Target, a 2Fe-2S ferredoxin from Albugo: MWHRSVHINFKNPDDTIAQVKAHTGMSILEVAHQNEIELEGACESSMACSTCHVILEDDVYESLEPACEDEEDMLDMAFGLTDTSRLGCQVIVNKEMEGTTVSHLLSEILV

Starting antibody Fv: VH: EVQLVESGGGLVQPDGSLRLSCAVSGYTNIKVLVMNWIRQAPGKGLEWVASVLPYGITYYNPSVKGRITISRDDSKNTFYLQMNSLRAEDTAVYYCARGVLVLSGLVFVVWGQGTLVTVSS VL: DIQLTQSPSSLSASVGDRVTITCRASQSISKKFPKNSNWYQQKPGKAPKLLIYASDKLLSGVPSRFSGSGSGTDFTLTISSLQPEDFATYYCQQYGKKPLTFGQGTKVEIK

Computed backbone of the complex, before any changes:
């Protein structure tokens, strides 16, 4: 049961796609980090930032529990917000996400 | 290294139009860039004007909304600022800047040299 | 809109002095992201140059005599030992709310 997995497509702004194997119960942020996808997660799933902002497909977005007020407040601060935006730390992989595409903006570490 | 060169500034009459360009070099795929226009009136401070993000997402300062359009042409490695219905308060040096999304906000990490727009009656 | 007020608007200082510039927001920007300011240096006839991001993070290549601090409504830029190349105008910028806004600037002049 907890070993069930789906395939998720991470889409970069340059239109390249990385398909990864994702275990149900993991957050999109956790999946991205385990697969070296450049999705920032400065607050490590605490909803203290909007750096893990992702853009979902309509059907997946509508299938999720609505974002709580704290998540909506964080998203309001994000650049690139869309009608199907969520925080990747709050989106938990489920079996209905097989083959879905998750889009994100690249974040750079300033060095 | 990324370099930004603005062009298209000049003298324009009130209610006129002008298109500014920002040529990007040192980067092969500008689709991932967050590009911005910031202006500075003579002797004054900085004002954010507009941003264009990947996926065609744009943001505008309310002070210029409806008169200014930011756009990109990825095949020419160029970003544009179309300015219409220009007024005296639009007189400024216009900088294009590469932005980076850090945490919840936008940081302007590389700036061009600027191009002067003068709106004179 | 968030108005940022820098203090002082100008100052005169000697090489080696400790310089402190403050930036105050007209209202609380974010309690969840209290470190939401950037600092830029601008010399006459030149474009601004980023020094500090996220209130206290030094951009790579910027001398360690520059530091930033503060959160919420009050932010500070400090130059621990002023050098000849540091005579310039400094701007704070907030990104906690749209539209993005800058302080009015602080001109640092040679005494």
């Amino acid at each position: 049961m907890w070993h069930r997995s789906v395939h998720i497509n991470f889409k970069n702004p340059d239109d390249t796609i990385a398909q990864v194997k994702a275990h149900t119960g993991m957050s999109i942020l956790e999946v991205a980090h385990q697969n070296e996808i450049e999705l920032e997660g400065a607050c490590e799933s605490s909803m203290a930032c909007s750096t893990c902002h992702v853009i979902l497909e309509d059907d997946v977005y509508e299938s999720l529990e609505p974002a709580c007020e704290d998540e909506e407040d964080m998203l309001d601060m994000a650049f690139g917000l869309t009608d199907t935006s969520r925080l990747g730390c709050q989106v938990i992989v489920n079996k209905e996400m097989e083959g879905t595409t998750v889009s994100h903006l690249l974040s750079e570490i300033l060095v | 290294e990324v370099q930004l060169v603005e062009s298209g500034g000049g003298l324009v009459q009130p209610d006129g139009s002008l298109r500014l360009s920002c040529a990007v070099s040192g980067y092969t795929n500008i689709k991932v860039l967050v590009m911005n226009w910031i202006r500075q009136a003579p002797g004054k401070g900085l004002e954010w004007v507009a941003s264009v993000l990947p996926y065609g997402i744009t943001y505008y300062n309310p002070s210029v909304k409806g008169r200014i359009t930011i756009s990109r042409d990825d095949s020419k490695n160029t970003f544009y600022l179309q300015m219409n219905s220009l007024r005296a308060e639009d007189t400024a040096v216009y900088y294009c800047a590469r932005g980076v999304l850090v945490l919840s906000g936008l940081v302007f990490v590389v700036w061009g040299q600027g191009t002067l727009v003068t709106v004179s009656s | 809109d968030i108005q940022l007020t820098q203090s002082p608007s100008s100052l005169s200082a000697s090489v080696g002095d400790r310089v402190t510039i403050t930036c105050r927001a007209s209202q609380s920007i974010s309690k969840k992201f209290p470190k939401n300011s950037n600092w830029y240096q601008q010399k006459p006839g030149k474009a601004p140059k980023l020094l500090i991001y996220a209130s206290d993070k030094l951009l790579s290549g910027v001398p360690s005599r520059f530091s930033g601090s503060g959160s919420g409504t009050d932010f500070t830029l400090t130059i621990s030992s002023l050098q000849p190349e540091d005579f310039a105008t400094y701007y704070c910028q907030q990104y906690g709310k749209k539209p993005l806004t800058f302080g009015q600037g602080t001109k640092v002049e040679i005494k």

Residues were numbered sequentially along each chain, not by an antibody scheme. In the starting complex, heavy-chain CDR-H1 and CDR-H2 met the target's Lys11–Asp15 segment and the region around its Leu105. Residues from both chains surrounded target Phe79, light-chain CDR-L1 reached the helix bearing target Met74 and Met77, and CDR-H3 lay along the target's tail, Glu108–Val111. All structures and binding changes were computed, and none was measured in the laboratory. Each mutant was built on the current lead, initially the starting Fv, and replaced it only where stated.

The complex formed with heavy-chain K31W was predicted to be looser than that of the current lead. Heavy-chain Lys31 had rested against target Asp14 and formed a salt bridge with Asp15, whereas the mutant could not be placed reliably. A bulky, neutral indole presumably suited this acidic loop less well than a flexible cation.

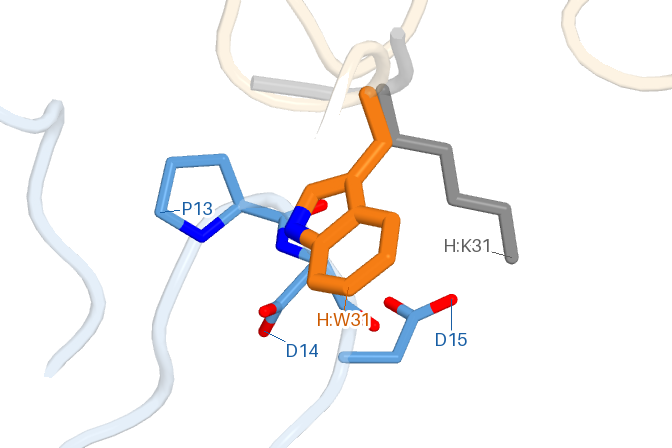
Heavy-chain K31W, laid onto the lead's pose near target Pro13, Asp14 and Asp15, with the old side chain gray, the new one orange and target residues blue. Here and below, any dashes link polar atoms that lie close in one sampled model; a bond that most other predictions lack is treated as absent in the text.

Heavy-chain V32K+Y59W appeared, in the model, unfavorable to binding. Heavy-chain Val32 had contacted target Pro13, Asp14 and Leu106, while heavy-chain Tyr59 had lain against target Phe79 and Gly80 and hydrogen-bonded to the backbone of Gly80 and Leu81. No dependable complex emerged. Either a charge at a partly nonpolar contact or the larger ring could have been responsible.

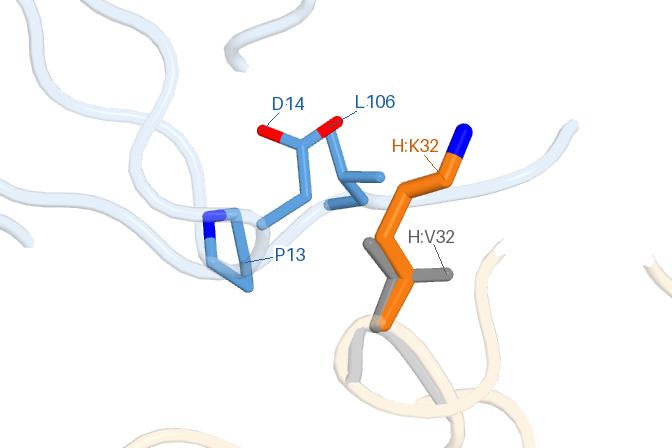
Heavy-chain V32K, overlaid on the lead's pose, with target Pro13, Asp14 and Leu106.

The mutant with heavy-chain Y59W + light-chain G96Y was expected to bind about as avidly as the current lead. Heavy-chain Trp59 covered target Phe79, Gly80 and Leu81 without the tyrosine's hydrogen bonds, and light-chain Tyr96 leaned on target Met77, which glycine had only grazed. Added nonpolar contact may have offset the lost bonds.

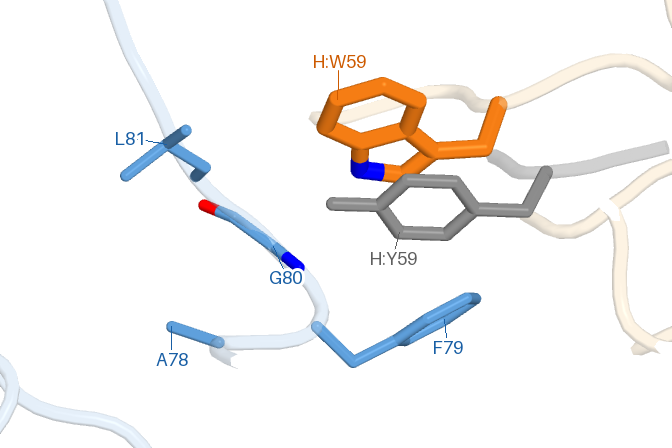
Heavy-chain Y59W beside target Ala78, Phe79, Gly80 and Leu81.

With heavy-chain Y55H + light-chain K98N, the modelled complex was likely tighter than with the current lead. Heavy-chain His55 kept the tyrosine's hydrogen bond to the backbone of target His104, gave up the one to Lys11 and contacts with Ile55 and Leu105, and gained a bond to Asp15. That aspartate lost its salt bridge to heavy-chain Lys31. Light-chain Asn98 stayed against target Phe79 but lacked the lysine's bond to the Ala78 backbone. Elsewhere, heavy-chain Trp48 and Ser51 closed in on target Phe79, and heavy-chain Leu101 paired its backbone with that of target Glu108. A compact imidazole plausibly suited the polar site near target Asp15, although the two mutations were not separated. This mutant became the current lead.

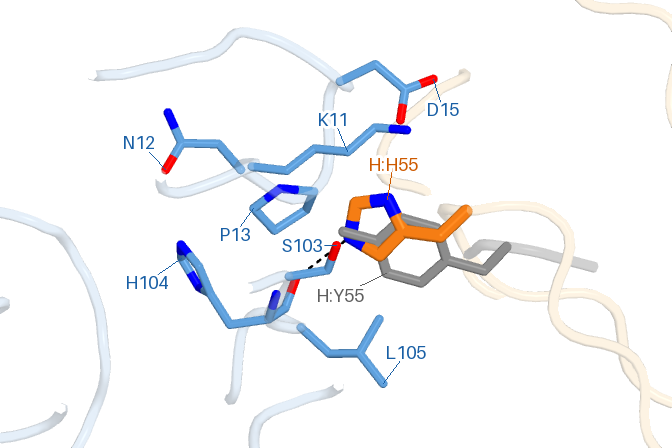
Heavy-chain Y55H among target Lys11, Pro13, Asp15, Ser103 and His104.

Heavy-chain R98S+S104G seemed inconsequential for predicted binding. Heavy-chain Ser98 abandoned the arginine's salt bridge to target Glu108. Heavy-chain Gly104 lost the serine's hydrogen bonds to target Ser50 but retained its backbone pairing with Phe79. A new salt bridge between light-chain Lys32 and target Asp70 may have compensated.

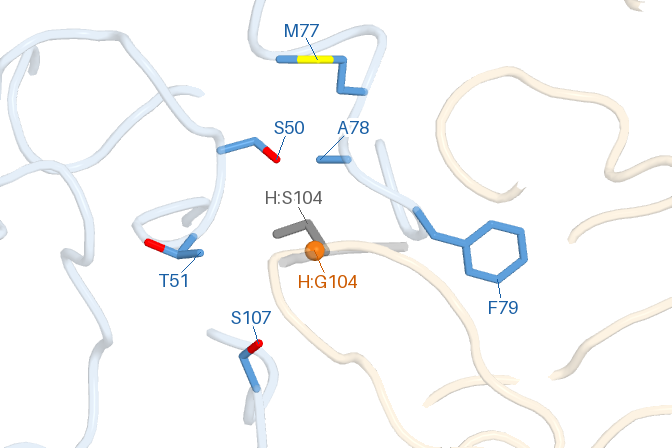
Heavy-chain S104G near target Ser50, Ala78 and Phe79.

The mutant carrying heavy-chain S51D + light-chain N98D was predicted to bind far less avidly than the current lead. Both original residues had bordered target Phe79, and the mutant had no well-defined binding mode. Carboxylates are costly to bury and find no charge partner in a phenyl ring, which suggested that at least one was poorly accommodated there.

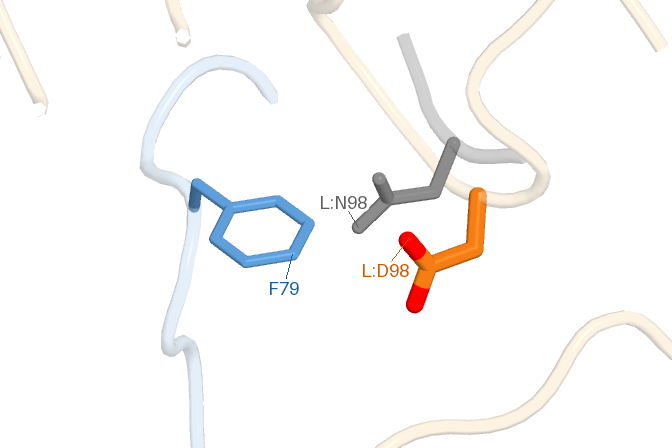
Light-chain N98D, superimposed on the lead's pose, next to target Phe79.

The computed complex bearing heavy-chain K31R+S104E was likely no different in strength from that of the current lead. Heavy-chain Arg31 preserved both the positive charge and the contact with target Asp14. Heavy-chain Glu104 exchanged the serine's bonds to target Ser50 and Phe79 for contact with Met77, suggesting that those bonds were dispensable.

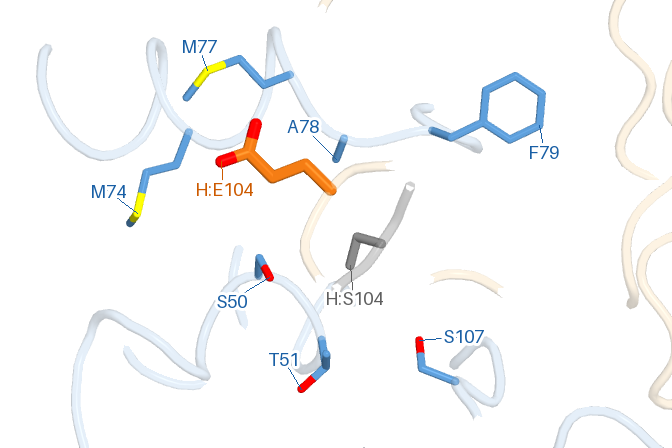
Heavy-chain S104E with target Ser50, Met77, Ala78 and Phe79.

Placed in the current lead, heavy-chain N29H+L53I appeared neutral for modelled binding. Heavy-chain Asn29 had only brushed target Asp14, and histidine made no lasting contact. Heavy-chain Ile53 maintained the leucine's contact with target Phe79 and also reached Gly80 and Leu105, consistent with a site that accepted either aliphatic isomer.

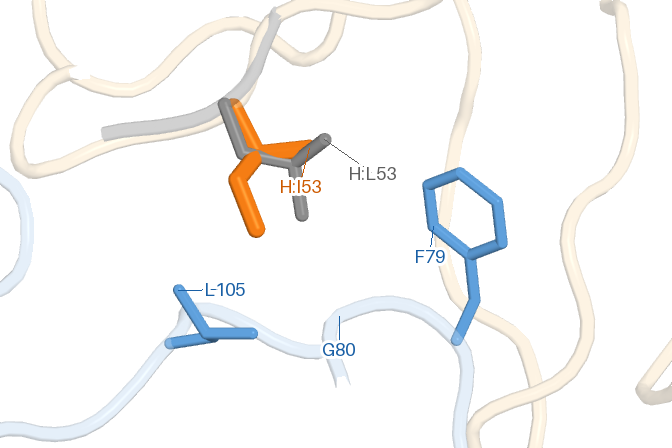
Heavy-chain L53I against target Phe79, Gly80 and Leu105.

The mutant with heavy-chain V107W + light-chain S30V was expected to bind much less avidly than the current lead. Heavy-chain Val107 had lain just within reach of target Leu110, and light-chain Ser30 against target Met77. The mutant could not be docked with confidence. Crowding by the indole or a disturbed CDR-L1 was conceivable, but the contacts did not identify the cause.

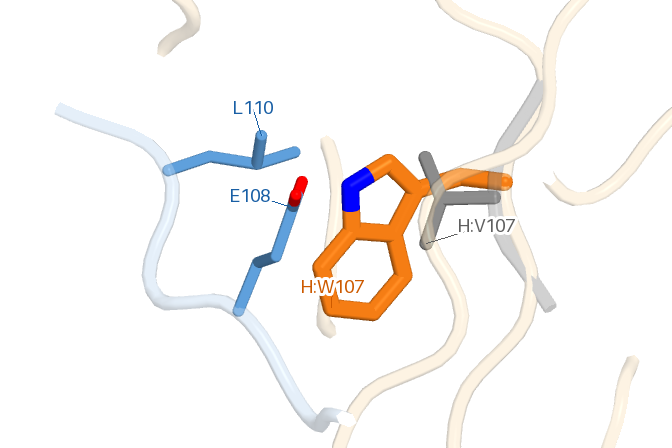
Heavy-chain V107W, laid onto the lead's pose, near target Glu108 and Leu110.

The complex formed with heavy-chain Y59H was predicted to be tighter than that of the current lead. Like the tyrosine, heavy-chain His59 rested on target Phe79 and Gly80 and hydrogen-bonded to the Leu81 backbone. The unchanged contacts did not explain the gain, though the smaller ring may have made that bond with less strain. This single mutation was carried forward in the new lead.

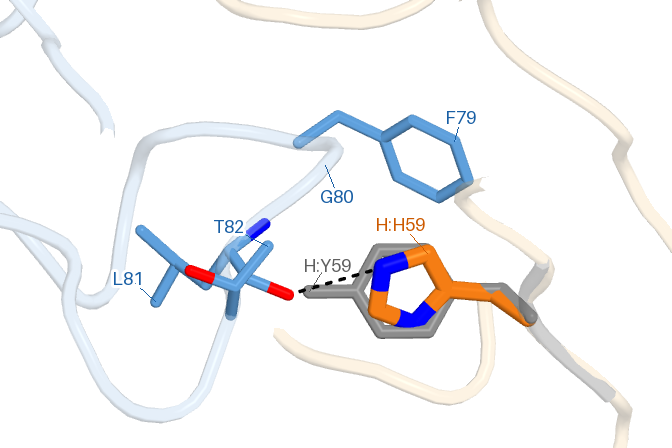
Heavy-chain Y59H alongside target Phe79, Gly80, Leu81 and Thr82.

Heavy-chain P54M+S104Y appeared to leave predicted binding unchanged. Heavy-chain Met54 added target Leu106 to the proline's contacts with Pro13 and Leu105. Heavy-chain Tyr104 lost the hydrogen bond to target Ser50, kept the backbone pairing with Phe79 and reached Met77. Position 104 thus seemed to accept very different side chains.

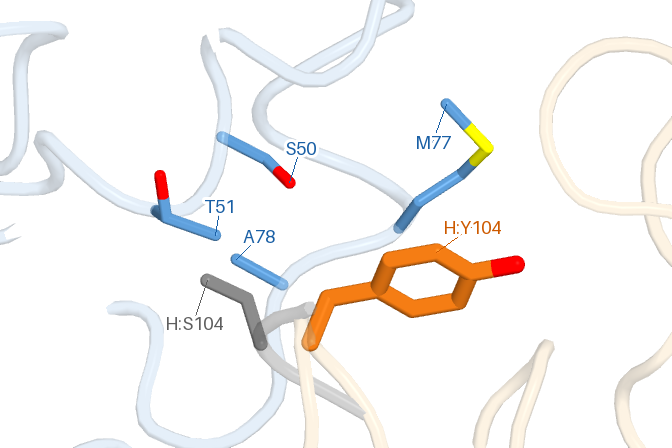
Heavy-chain S104Y near target Ser50, Thr51, Met77 and Ala78.

The mutant bearing heavy-chain L53Y+P54L was computed to bind far less avidly than the current lead. Heavy-chain Leu53 had touched target Phe79, and heavy-chain Pro54 target Pro13 and Leu105, but no reliable arrangement was found for their replacements. Because methionine had been tolerated at 54, loss of proline seemed an insufficient explanation. The aromatic ring, the branched leucine or both may have overfilled the space.

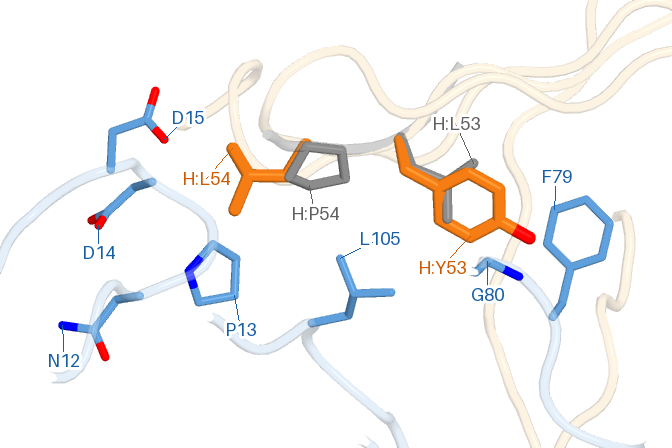
Heavy-chain L53Y+P54L, overlaid on the lead's pose, with target Pro13, Phe79, Gly80 and Leu105.

With heavy-chain I57S+L106I, the modelled complex was likely much looser than with the current lead. Heavy-chain Ile57 had covered target Gly80 and Thr82, whereas serine only skimmed Thr82. Heavy-chain Ile106 still met target Phe79, as leucine had. However, heavy-chain His59 lost its bond to target Leu81, and heavy-chain Leu101 and Val102 lost contacts with the target's tail. Reduced nonpolar bulk in CDR-H2 or β-branching in CDR-H3 could have unsettled these neighbors.

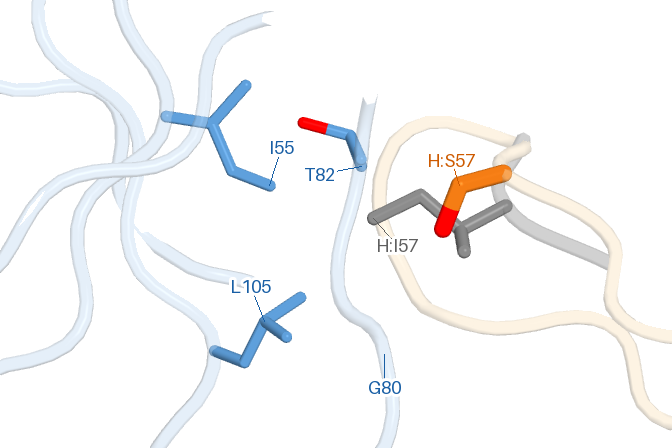
Heavy-chain I57S near target Gly80, Thr82 and Leu105.

Heavy-chain L103A + light-chain F33G seemed to have no effect on predicted binding. The truncations left only glancing contacts where heavy-chain Leu103 had met target Thr51 and light-chain Phe33 had met target Met77. Light-chain Ser30 and Lys32 also withdrew from the target's methionines, implying that this flank contributed little.

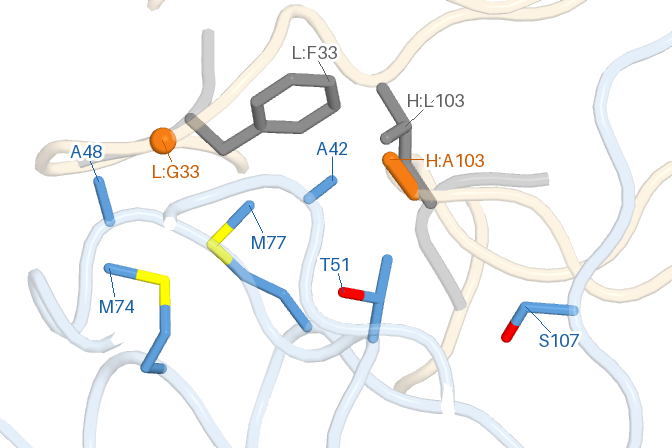
Heavy-chain L103A and light-chain F33G with target Ala48, Thr51, Met74 and Met77.

The mutant with heavy-chain L103S + light-chain S60W was expected to bind less avidly than the current lead. Heavy-chain Ser103 only grazed target Ser50, Thr51 and Ser107, while light-chain Trp60 made fuller contact with target Val111 than serine had. Since alanine had been tolerated at 103, lost bulk was an unlikely sole cause. The added polarity or the indole might have been responsible.

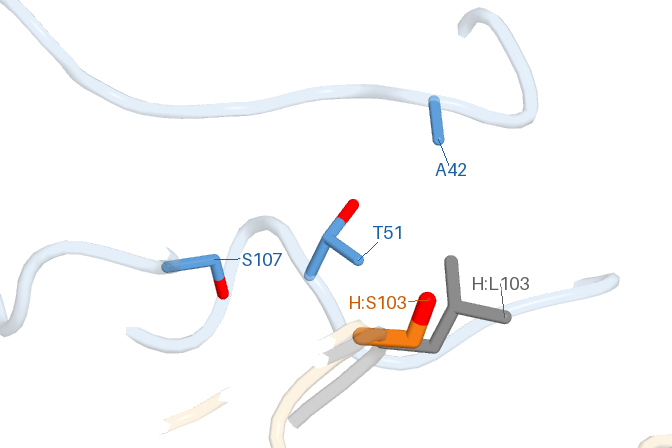
Heavy-chain L103S near target Ala42, Thr51 and Ser107.

The complex formed with heavy-chain V100A + light-chain K97R was predicted to be tighter than that of the current lead. Heavy-chain Val100 had pressed against target Glu108 and Leu110, whereas alanine lightly touched Ser107 through Leu110. Neither residue at light-chain 97 engaged the target persistently, and light-chain Tyr53 lost its bond to the target Leu110 backbone. The smaller side chain may have let the tail settle differently, as heavy-chain Arg98 now hydrogen-bonded to the backbone of target Ile109 and heavy-chain Leu101 to target Ser107. Neither mutation was tested alone, and both were retained.

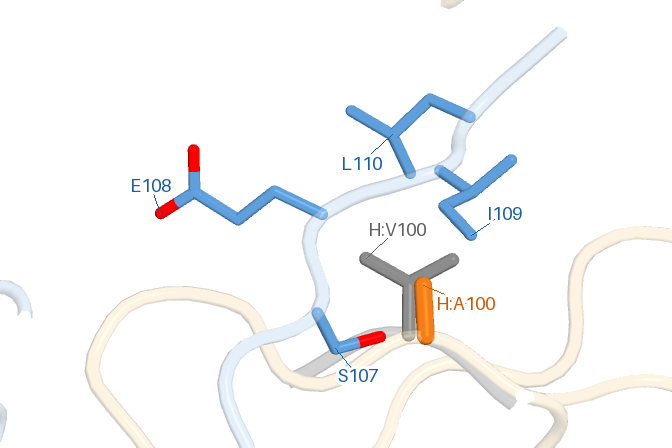
Heavy-chain V100A beside target Ser107, Glu108, Ile109 and Leu110.

This mutant was the best overall, combining heavy-chain Y55H+Y59H+V100A with light-chain K97R+K98N. Its interface was modelled with confidence, and it was predicted to bind far better than the starting Fv.

Final Fv: VH: EVQLVESGGGLVQPDGSLRLSCAVSGYTNIKVLVMNWIRQAPGKGLEWVASVLPHGITHYNPSVKGRITISRDDSKNTFYLQMNSLRAEDTAVYYCARGALVLSGLVFVVWGQGTLVTVSS VL: DIQLTQSPSSLSASVGDRVTITCRASQSISKKFPKNSNWYQQKPGKAPKLLIYASDKLLSGVPSRFSGSGSGTDFTLTISSLQPEDFATYYCQQYGRNPLTFGQGTKVEIK

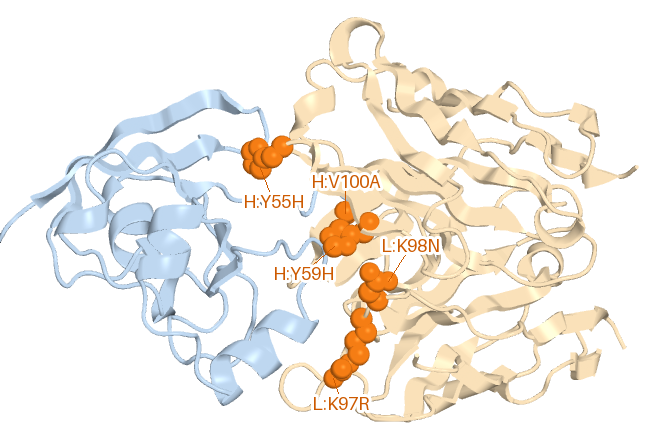
The final complex, with the target pale blue, the binder pale orange and side chains differing from the start as orange spheres.

Overall, the predictions favored an uncharged, largely nonpolar enclosure for target Phe79, formed by heavy-chain Trp48, Ser51, Leu53, Leu101 and Leu106 and light-chain Leu100. They favored histidine at heavy-chain 59, bonding to the target Leu81 backbone, the only gain traced to a single mutation. With less certainty, they supported histidine at heavy-chain 55 for target Asp15 and His104, a cation at heavy-chain 31 beside target Asp14, aliphatic residues at heavy-chain 32, 53 and 57, and a small residue at heavy-chain 100 along the target's tail. Heavy-chain 104 and light-chain 33 appeared permissive. The predictions disfavored tryptophan at heavy-chain 31 and, from paired mutations only, acids beside target Phe79, lysine at heavy-chain 32, serine at heavy-chain 57, and large aromatics at heavy-chain 53 and 107 or light-chain 60.